Client: The target is an RNA ligase/cyclic nucleotide phosphodiesterase family protein from Prunus.

Target sequence: MENSETTTTISSAPNPVRQKVRTYAAWAVIPDHVSNRIKKVMEGLRDEFGGPEITPHIPVLGSIRTREDDVIRNFKEACGKSSCFPCTVVDVLPGPFYYQNVYLFIHPDQVTYPIRNFTDHFDQLASMPHFSLLYGELIDEEKEKAKERAMVLDDGLVGLTFTITRFALYKCNKDRTQQSWEKIAEHSLPR

Starting minibinder sequence: SKDEIEEVKEEIKKLRKLLRKIQDKRKRASPKEKKRIDVKEWKKVFKLMMKIARKLKKLRKKSDDEEREEVEDLFEELENLSNGR

The predicted pose of the binder on its target:
């Protein structure tokens, strides 16, 4: 005699805890020797003009809102389909934005395609590549002084060349200085 | 003035349309053509963005309190576009 018991309760399994939509960004990682060199310039500018400490970087993916598992997976896939690329500093310029008061202007022929190729995986509009030295809300006269000061602090900035070989993924928060943003992934780029 | 602010709003709308048009054009392009598009279109985008920023800076200096909030919102919108948002 066979006993057959069928569970008569069809419970919807508890929904897995839904990951909250959060904000993420990706940065090109600056090689250590360049990063250390540029940090000295940034420190000198902050001493005179103020502003927060900045981790040297070139923005690659502007802030997107998505789930963390999705962005990590997409980040790794996109990095794997990318290539290393060279950067040459063409000029030191004042800019109009808080995150771009004074910045290193990178040769666009070197970087526009690699960056756009990466951001295609995220269906994001093109970003304007830049390597900021100073965040702030300086008036134009102060920005010109800061630009000139950067070139005094390091007279080899124009013509400085380096290669981007890694991207890093950050979880963003409301900290405008970005100092408390959390790096959640970092990935090398194929040659 | 309000006329100048509306002009900047229209220029930002045109910039956003340009960026979307570039993205749509790239979708159908070969890798070689994507590179050509990216280099060529960067110059156009950069020039337009800097023109708009200069207009906003001028407006910031001459705006009254009521207009100032609107000008600052437009600066934020332009900065977001510069970051791909």
């Amino acid at each position: 005699m066979e006993n057959s018991e069928t569970t008569t309760t069809i419970s919807s399994a508890p929904n897995p805890v839904r990951q909250k939509v959060r904000t993420y960004a990706a940065w090109a990682v600056i090689p250590d020797h360049v990063s250390n060199r540029i940090k000295k310039v940034m420190e000198g500018l902050r001493d005179e003009f103020g502003g927060p400490e900045i981790t040297p970087h070139i923005p690659v993916l502007g802030s997107i809102r998505t789930r963390e598992d999705d962005v990590i997976r997409n980040f790794k896939e996109a990095c794997g389909k990318s290539s290393c690329f060279p950067c040459t500093v063409v000029d030191v310029l004042p800019g109009p934005f808080y995150y771009q008061n004074v910045y290193l202007f990178i040769h666009p022929d070197q970087v526009t395609y690699p960056i756009r190729n990466f951001t295609d995986h995220f269906d994001q509009l093109a970003s304007m590549p830049h390597f900021s030295l100073l965040y702030g809300e300086l008036i134009d006269e102060e920005k010109e002084k800061a630009k000139e000061r950067a070139m005094v602090l390091d007279d080899g900035l124009v013509g400085l060349t380096f290669t981007i070989t890694r991207f890093a993924l950050y979880k963003c928060n409301k900290d405008r200085t970005q100092q408390s943003w959390e790096k959640i992934a970092e990935h090398s780029l194929p040659r | 003035s309000k006329d100048e602010i509306e002009e900047v709003k229209e220029e930002i709308k045109k910039l956003r349309k340009l960026l979307r048009k570039i993205q749509d054009k790239r979708k159908r392009a070969s890798p070689k053509e994507k590179k050509r598009i990216d280099v060529k279109e960067w110059k156009k985008v950069f020039k337009l963005m800097m023109k708009i920023a200069r207009k906003l800076k001028k407006l910031r200096k001459k705006s009254d309190d009521e207009e100032r909030e609107e000008v600052e919102d437009l600066f934020e919108e332009l900065e977001n576009l510069s970051n791909g948002r």

Consultant: Every structure and binding outcome discussed here is a computational prediction, not a measurement.

Client: What happens with D38I and L78M in the binder?

Consultant: That mutant is a predicted loss. The binder's Asp38, on helix 2, lies against target Thr112 and Tyr113 and forms a salt bridge with Arg116. Isoleucine cannot pair with that charge and only grazes target Pro108 and Thr112. On helix 3, Met78 meets target Phe97 as leucine did, so D38I is the likelier cause. The start remains the working design.

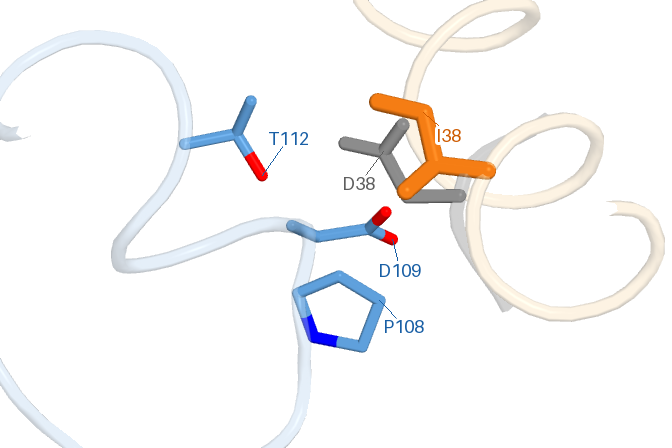
D38I near target Pro108, Asp109 and Thr112, with the old binder overlaid on the new pose; old side chains are gray, new ones orange and target residues blue. Only one of the repeated predictions is pictured each time, with dashes for its possible hydrogen bonds; the text counts only contacts that most of the models share.

Client: How about L19F with K57V?

Consultant: Predicted affinity decreases. Phe19, on binder helix 1, keeps the contact with target Leu125 and adds Ala126. Val57 gives up the lysine's salt bridge to target Asp140 and finds no lasting partner. Either edit could be responsible, and neither is kept.

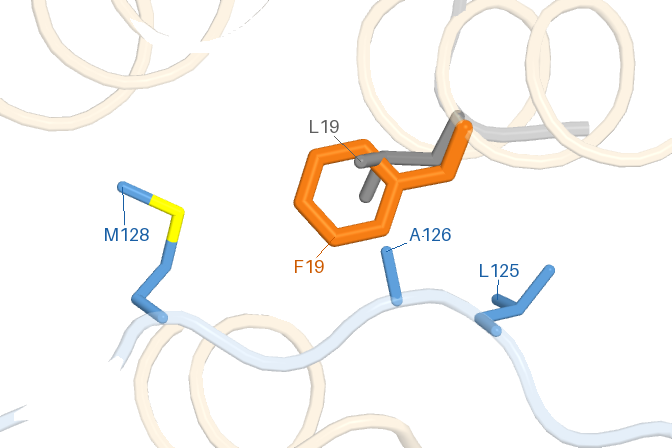
L19F beside target Leu125, Ala126 and Met128.

Client: What do R26H and L78F do?

Consultant: The predicted effect is strongly negative. In the working design, Arg26 rests against target Arg116 and pairs with Asp120, while Leu78 touches target Phe97. The mutant cannot be placed reliably on the target, so there are no new contacts to explain the loss.

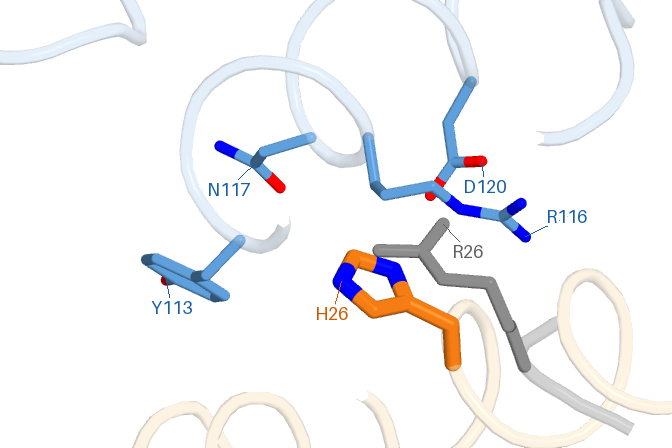
R26H with target Tyr113, Arg116, Asn117 and Asp120.

Client: And R26H paired with W42I?

Consultant: This gives a large predicted loss. The binder's His26 still reaches target Asp120, but through a hydrogen bond in place of the salt bridge. Binder Trp42 spans target Phe105, Pro108, Thr112 and Met128, whereas Ile42 retains only Thr112. A weaker charge pairing and a less well covered hydrophobic patch may both contribute.

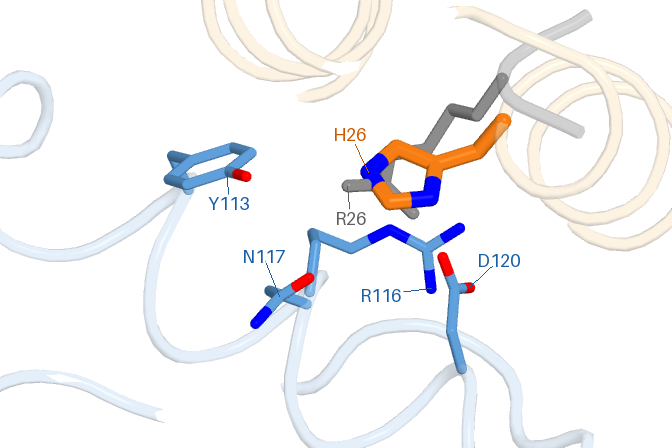
R26H among target Tyr113, Arg116, Asn117 and Asp120.

Client: What comes of K35S and N83S?

Consultant: Predicted affinity decreases sharply. Binder Lys35 lies against target Tyr113, and the shorter serine touches Asp109 instead. Binder position 83 only brushes the target before and after. Elsewhere, Trp42 loses target Thr112, and Arg85 loses its hydrogen bond to target Ser63. These modest shifts do not fully explain so large a drop.

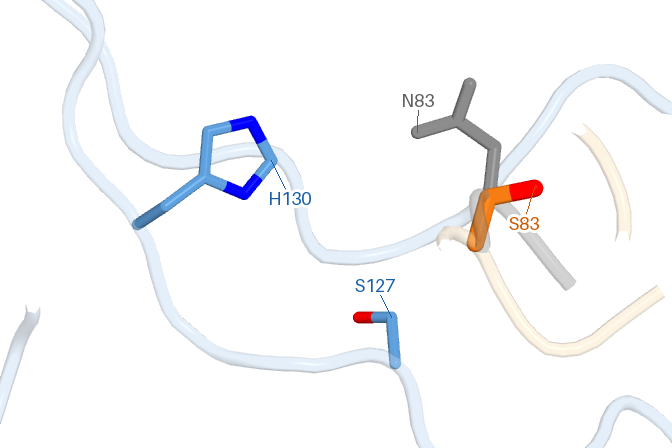
N83S near target Ser127 and His130.

Client: How does the mutant with D38L and K57Y fare?

Consultant: It is predicted to diminish binding greatly. The edits remove the binder's charged partners for target Arg116 and Asp140. No trustworthy arrangement of the complex emerges, so what the leucine and tyrosine do instead is unknown.

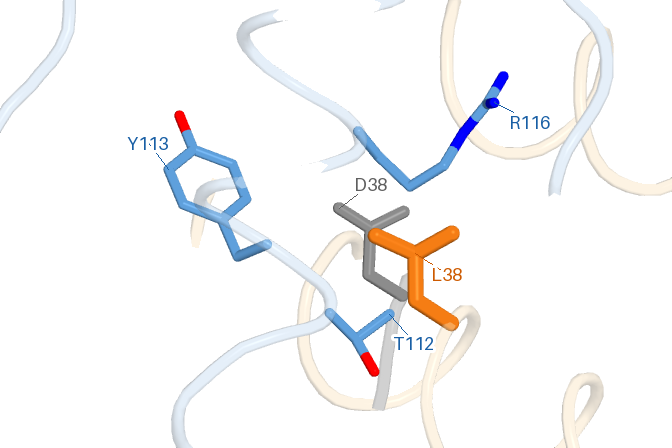
D38L with target Thr112, Tyr113 and Arg116.

Client: What about F46L and G84F?

Consultant: The predicted effect is negative. Binder Leu46 keeps the phenylalanine's contact with target Met128. In the binder's tail, Gly84 hardly engages, while Phe84 reaches target Phe97, Gln100 and His130, with a backbone hydrogen bond to the last. However, binder Trp42, Ser82 and Arg85 lose their packing against target Thr112, Phe97 and Ser63, respectively, which may outweigh the additions.

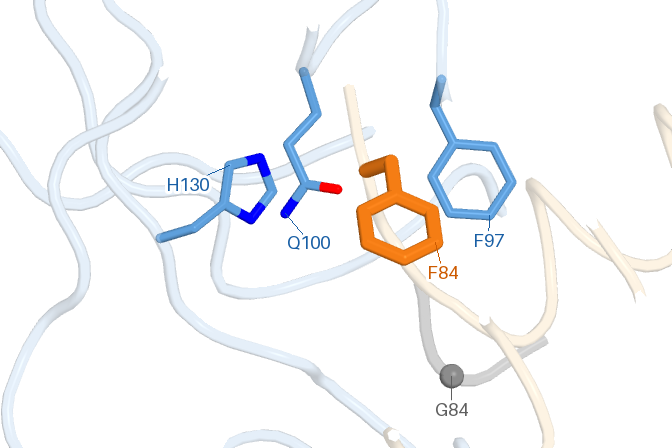
G84F with target Phe97, Gln100 and His130, the old binder overlaid on the new pose.

Client: Suppose the edits are R26M and M49A?

Consultant: The result is a large predicted loss. Binder Met26 touches target Thr112 and has no charge to offer Asp120. Binder Met49 sits against target Met128, but the small alanine only skims Phe97. A salt bridge and a hydrophobic contact go together, so their costs cannot be separated.

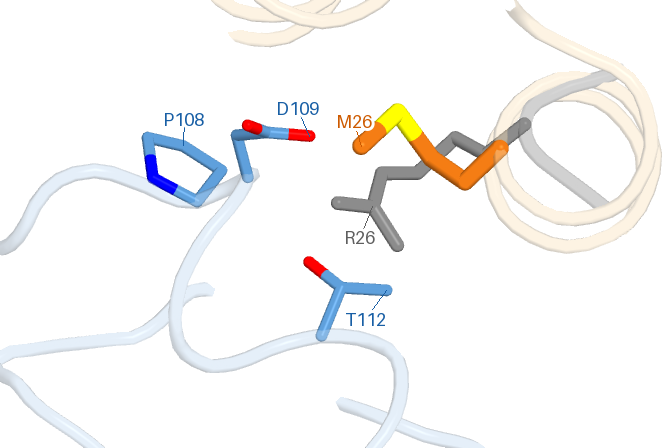
R26M near target Pro108, Asp109 and Thr112, with the old binder superimposed on the new pose.

Client: What follows from R26S and N83L?

Consultant: Predicted affinity decreases steeply. Binder Ser26 hydrogen-bonds to target Arg116 but leaves Asp120 without its arginine partner. Binder Leu83 settles against target Ser127, which the asparagine only brushed, while Asp38 loses target Tyr113 and Lys57 parts from target Asp140. The new contacts apparently do not compensate.

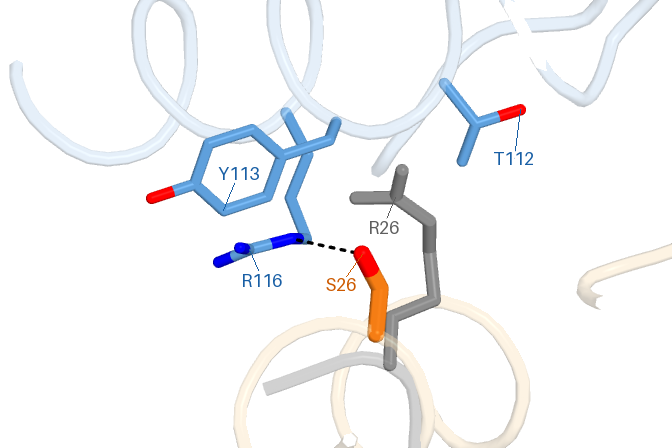
R26S with target Thr112, Tyr113 and Arg116, the old binder laid over the new pose.

Client: And R26M together with D38L?

Consultant: The pair is predicted to diminish binding severely. Both new side chains make only glancing contact around target Thr112, and the salt bridges to target Asp120 and Arg116 disappear. Binder Lys34, Val39 and Trp42 also lose contacts. Nonpolar replacements seem poorly matched to this charged stretch of target helix.

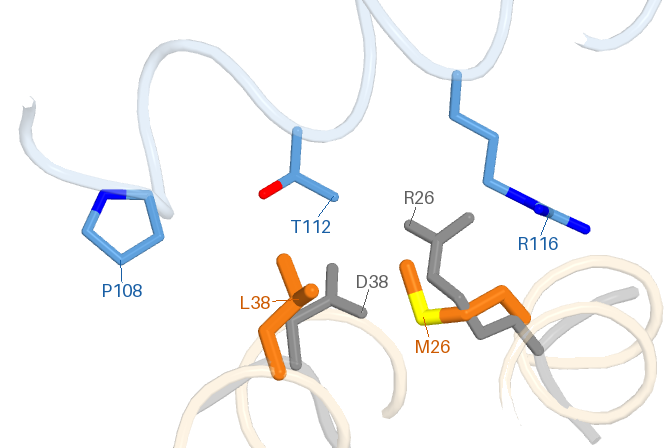
D38L and R26M near target Pro108, Thr112 and Arg116, the old binder overlaid on the new pose.

Client: What if D38L comes with R26E?

Consultant: Again the predicted effect is strongly negative. Binder Glu26 forms a salt bridge with target Arg116 in place of the arginine's bridge to Asp120, and Leu38 shifts to target Asp109. Binder Lys34, Val39 and Met49 lose their target contacts. Pairing with Arg116 from another position does not appear to substitute for the original arrangement.

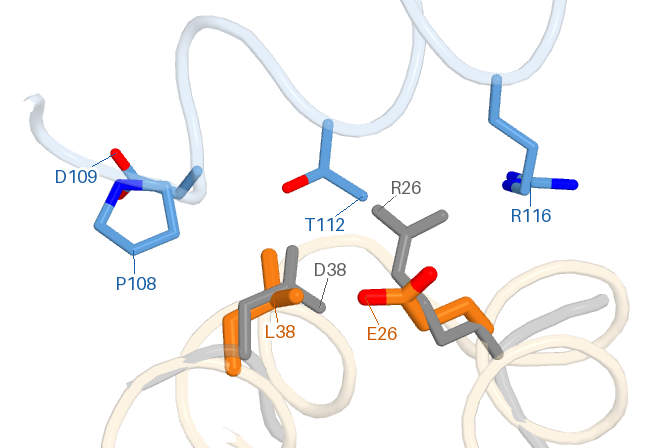
D38L and R26E with target Pro108, Asp109, Thr112 and Arg116, the old binder superimposed on the new pose.

Client: How do L19F and V45F turn out?

Consultant: They bring a large predicted loss. Binder Phe19 touches target Leu125 as leucine did. Binder Val45 contacts target Met128, yet the bigger Phe45 holds no stable contact. The ring may fit poorly, though the contacts alone do not account for the size of the loss.

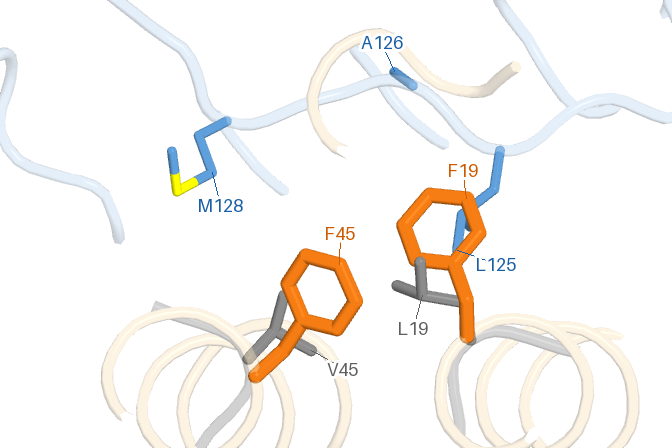
L19F and V45F beside target Leu125, Ala126 and Met128.

Client: What is the outcome for K34L with L78M?

Consultant: Predicted affinity decreases greatly, so the start is still the working design. Binder Leu34 keeps target Tyr113 and adds Thr112, and Met78 stays on target Phe97. But binder Lys35 and Asp38 both lose Tyr113, and Trp42 loses Thr112. A local addition may come at the expense of its neighbours.

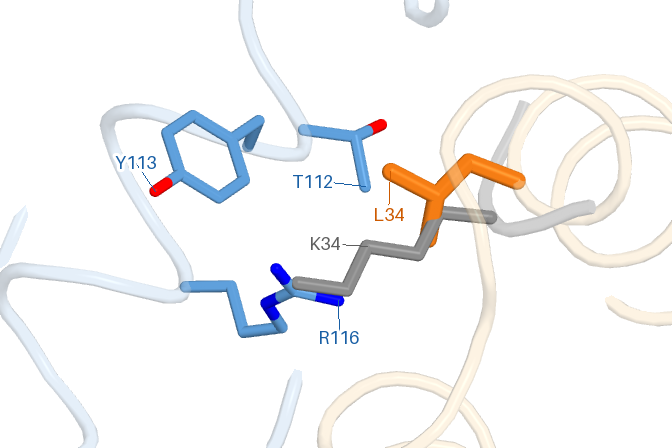
K34L near target Thr112, Tyr113 and Arg116, with the old binder laid over the new pose.

Client: What about W42F and G84V?

Consultant: This mutant is a predicted gain and becomes the working design. Binder Phe42 retains target Phe105, Pro108 and Thr112 and trades Met128 for Pro129, covering far more of the patch than isoleucine did. Where glycine scarcely touched, binder Val84 meets target Phe97, Tyr99 and His130, and its backbone hydrogen-bonds to His130. Binder Asn83 also gains hydrogen bonds to the backbone of target Val60 and Gly62. A better seated tail may help, but Phe84 made similar contacts in a losing mutant, and neither edit can be credited alone.

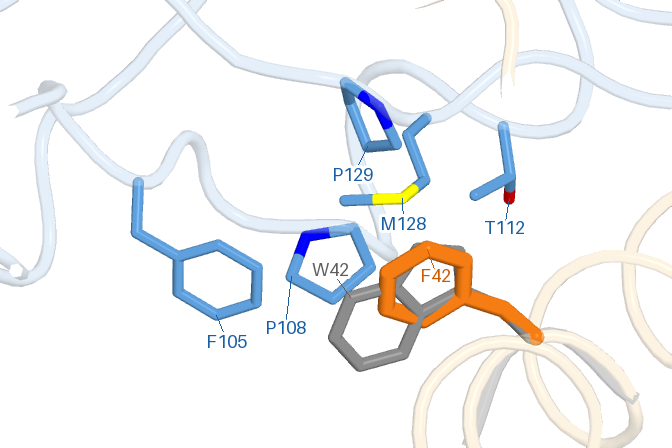
W42F among target Phe105, Pro108, Thr112, Met128 and Pro129.

Client: What do D38L and K57Y do on this new background?

Consultant: They are predicted to diminish binding sharply and are not kept. Binder Leu38 loses the salt bridge to target Arg116 and only skims Thr112 and Tyr113. Binder Tyr57 rests against target Asp140 without the lysine's charge pairing. Every mutant with a nonpolar residue at 38 has lost ground, which suggests that the aspartate matters.

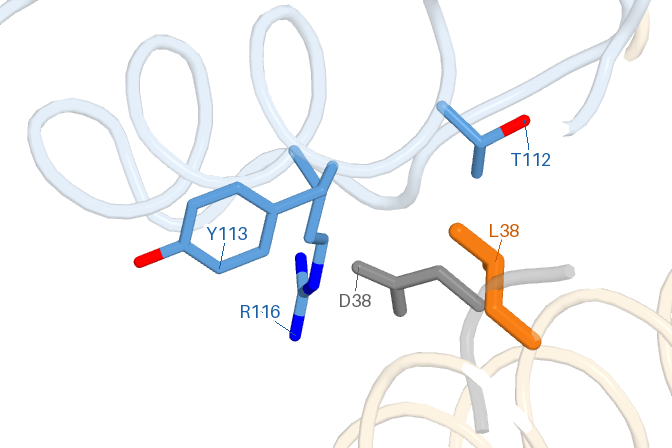
D38L beside target Thr112, Tyr113 and Arg116.

Client: How about K34Y and L81S?

Consultant: Here the predicted effect is negative. Binder Tyr34 extends the lysine's contact with target Tyr113 to Thr112 and Arg116, and hydrogen-bonds to the Thr112 backbone. Binder position 81 remains marginal, near target Ala126. Meanwhile binder Arg26 loses target Arg116 and its salt bridge to Asp120, which may cost more than the tyrosine adds.

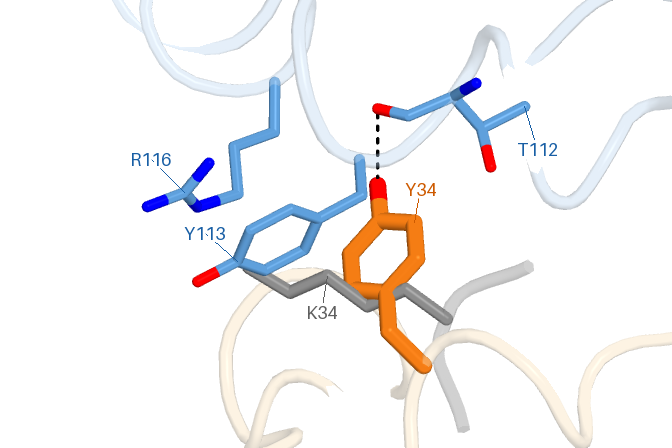
K34Y with target Thr112, Tyr113 and Arg116, the old binder overlaid on the new pose.

Client: And S82G with R85F?

Consultant: Predicted affinity is essentially unchanged, and the working design stays as it is. Binder Gly82 loses the serine's contact with target Phe97 but keeps the backbone hydrogen bond to Met128, which needs no side chain. Binder Arg85 lies against target Tyr99 and Trp181, its backbone bonding to target Trp27, His57 and Gln178; Phe85 keeps none of this. Those contacts may be worth little, or may be offset by new ones, from binder Met49 to target Phe97 and binder Glu79 to target Arg176.

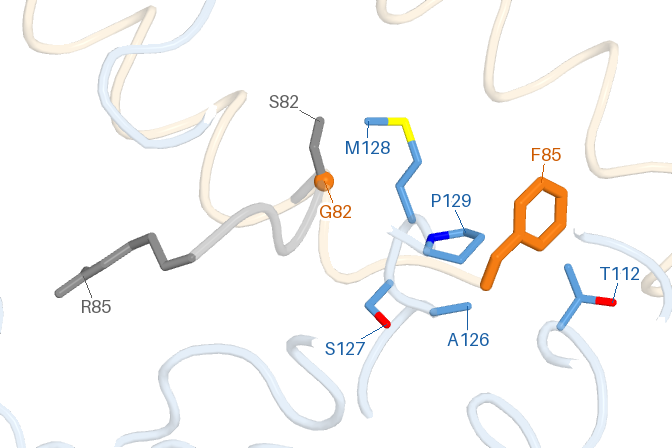
R85F and S82G with target Thr112, Ala126, Ser127, Met128 and Pro129, the old binder superimposed on the new pose.

Client: What happens with K43Y and K57D?

Consultant: Predicted affinity increases, and both edits join the working design. Binder Lys43 has no consistent partner, whereas Tyr43 rests on target Pro108, and aromatic rings often sit well against proline. Binder Asp57 escapes the lysine's like-charge approach to target Lys143, but replaces the salt bridge to Asp140 with another like-charge approach. The tyrosine is an easier explanation than this mixed exchange, though its effect is not isolated.

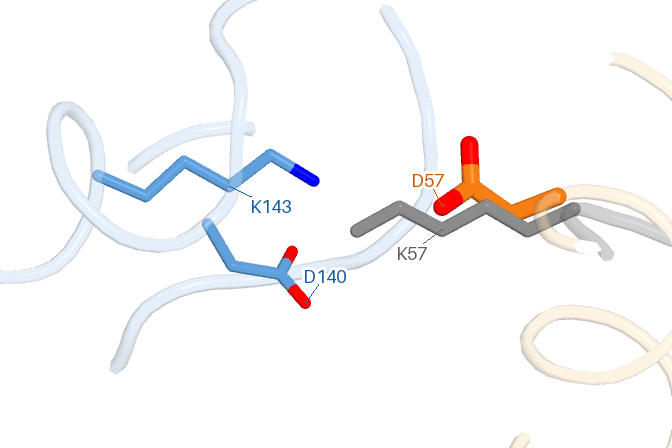
K57D near target Asp140 and Lys143.

Client: Which design comes out best overall?

Consultant: The one carrying W42F, K43Y, K57D and G84V. It shows a large predicted gain over the start, and its interface is modelled with confidence.

Its sequence is: SKDEIEEVKEEIKKLRKLLRKIQDKRKRASPKEKKRIDVKEFYKVFKLMMKIARKLDKLRKKSDDEEREEVEDLFEELENLSNVR

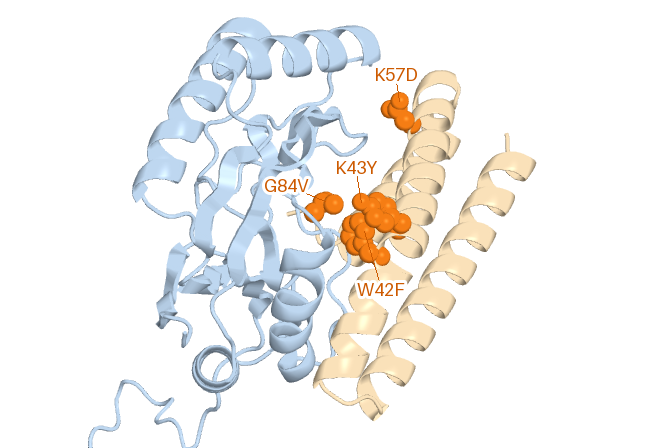
The whole final complex, with the target pale blue, the binder pale orange and the side chains that differ from the start as orange spheres.

Client: So what does this target want from a binder?

Consultant: Because the edits come in pairs, the lessons for single positions are inferences. The predictions favor a hydrophobic centre: aromatic residues at binder positions 42 and 43 over the target's Phe105 and Pro108 patch, binder Phe46, Met49 and Met50 around target Met128, and binder Ala53, Phe75 and Leu78 against target Phe97. In the tail, the favored design has Val84 against target Phe97, Tyr99 and His130, while binder positions 82 and 85 appear more tolerant.

Beside that centre, the predictions favor charged side chains: binder Arg26 paired with target Asp120, binder Asp38 next to target Arg116, and binder Lys34 and Lys35 along target Tyr113. A salt bridge from binder position 57 to target Asp140 appears dispensable. They disfavor mutants that replace Arg26, make position 38 nonpolar, shrink position 42 to isoleucine or 49 to alanine, or put phenylalanine at 19 or 45, as well as those that win a new contact while dislodging the binder from the target's Thr112 to Asp120 stretch.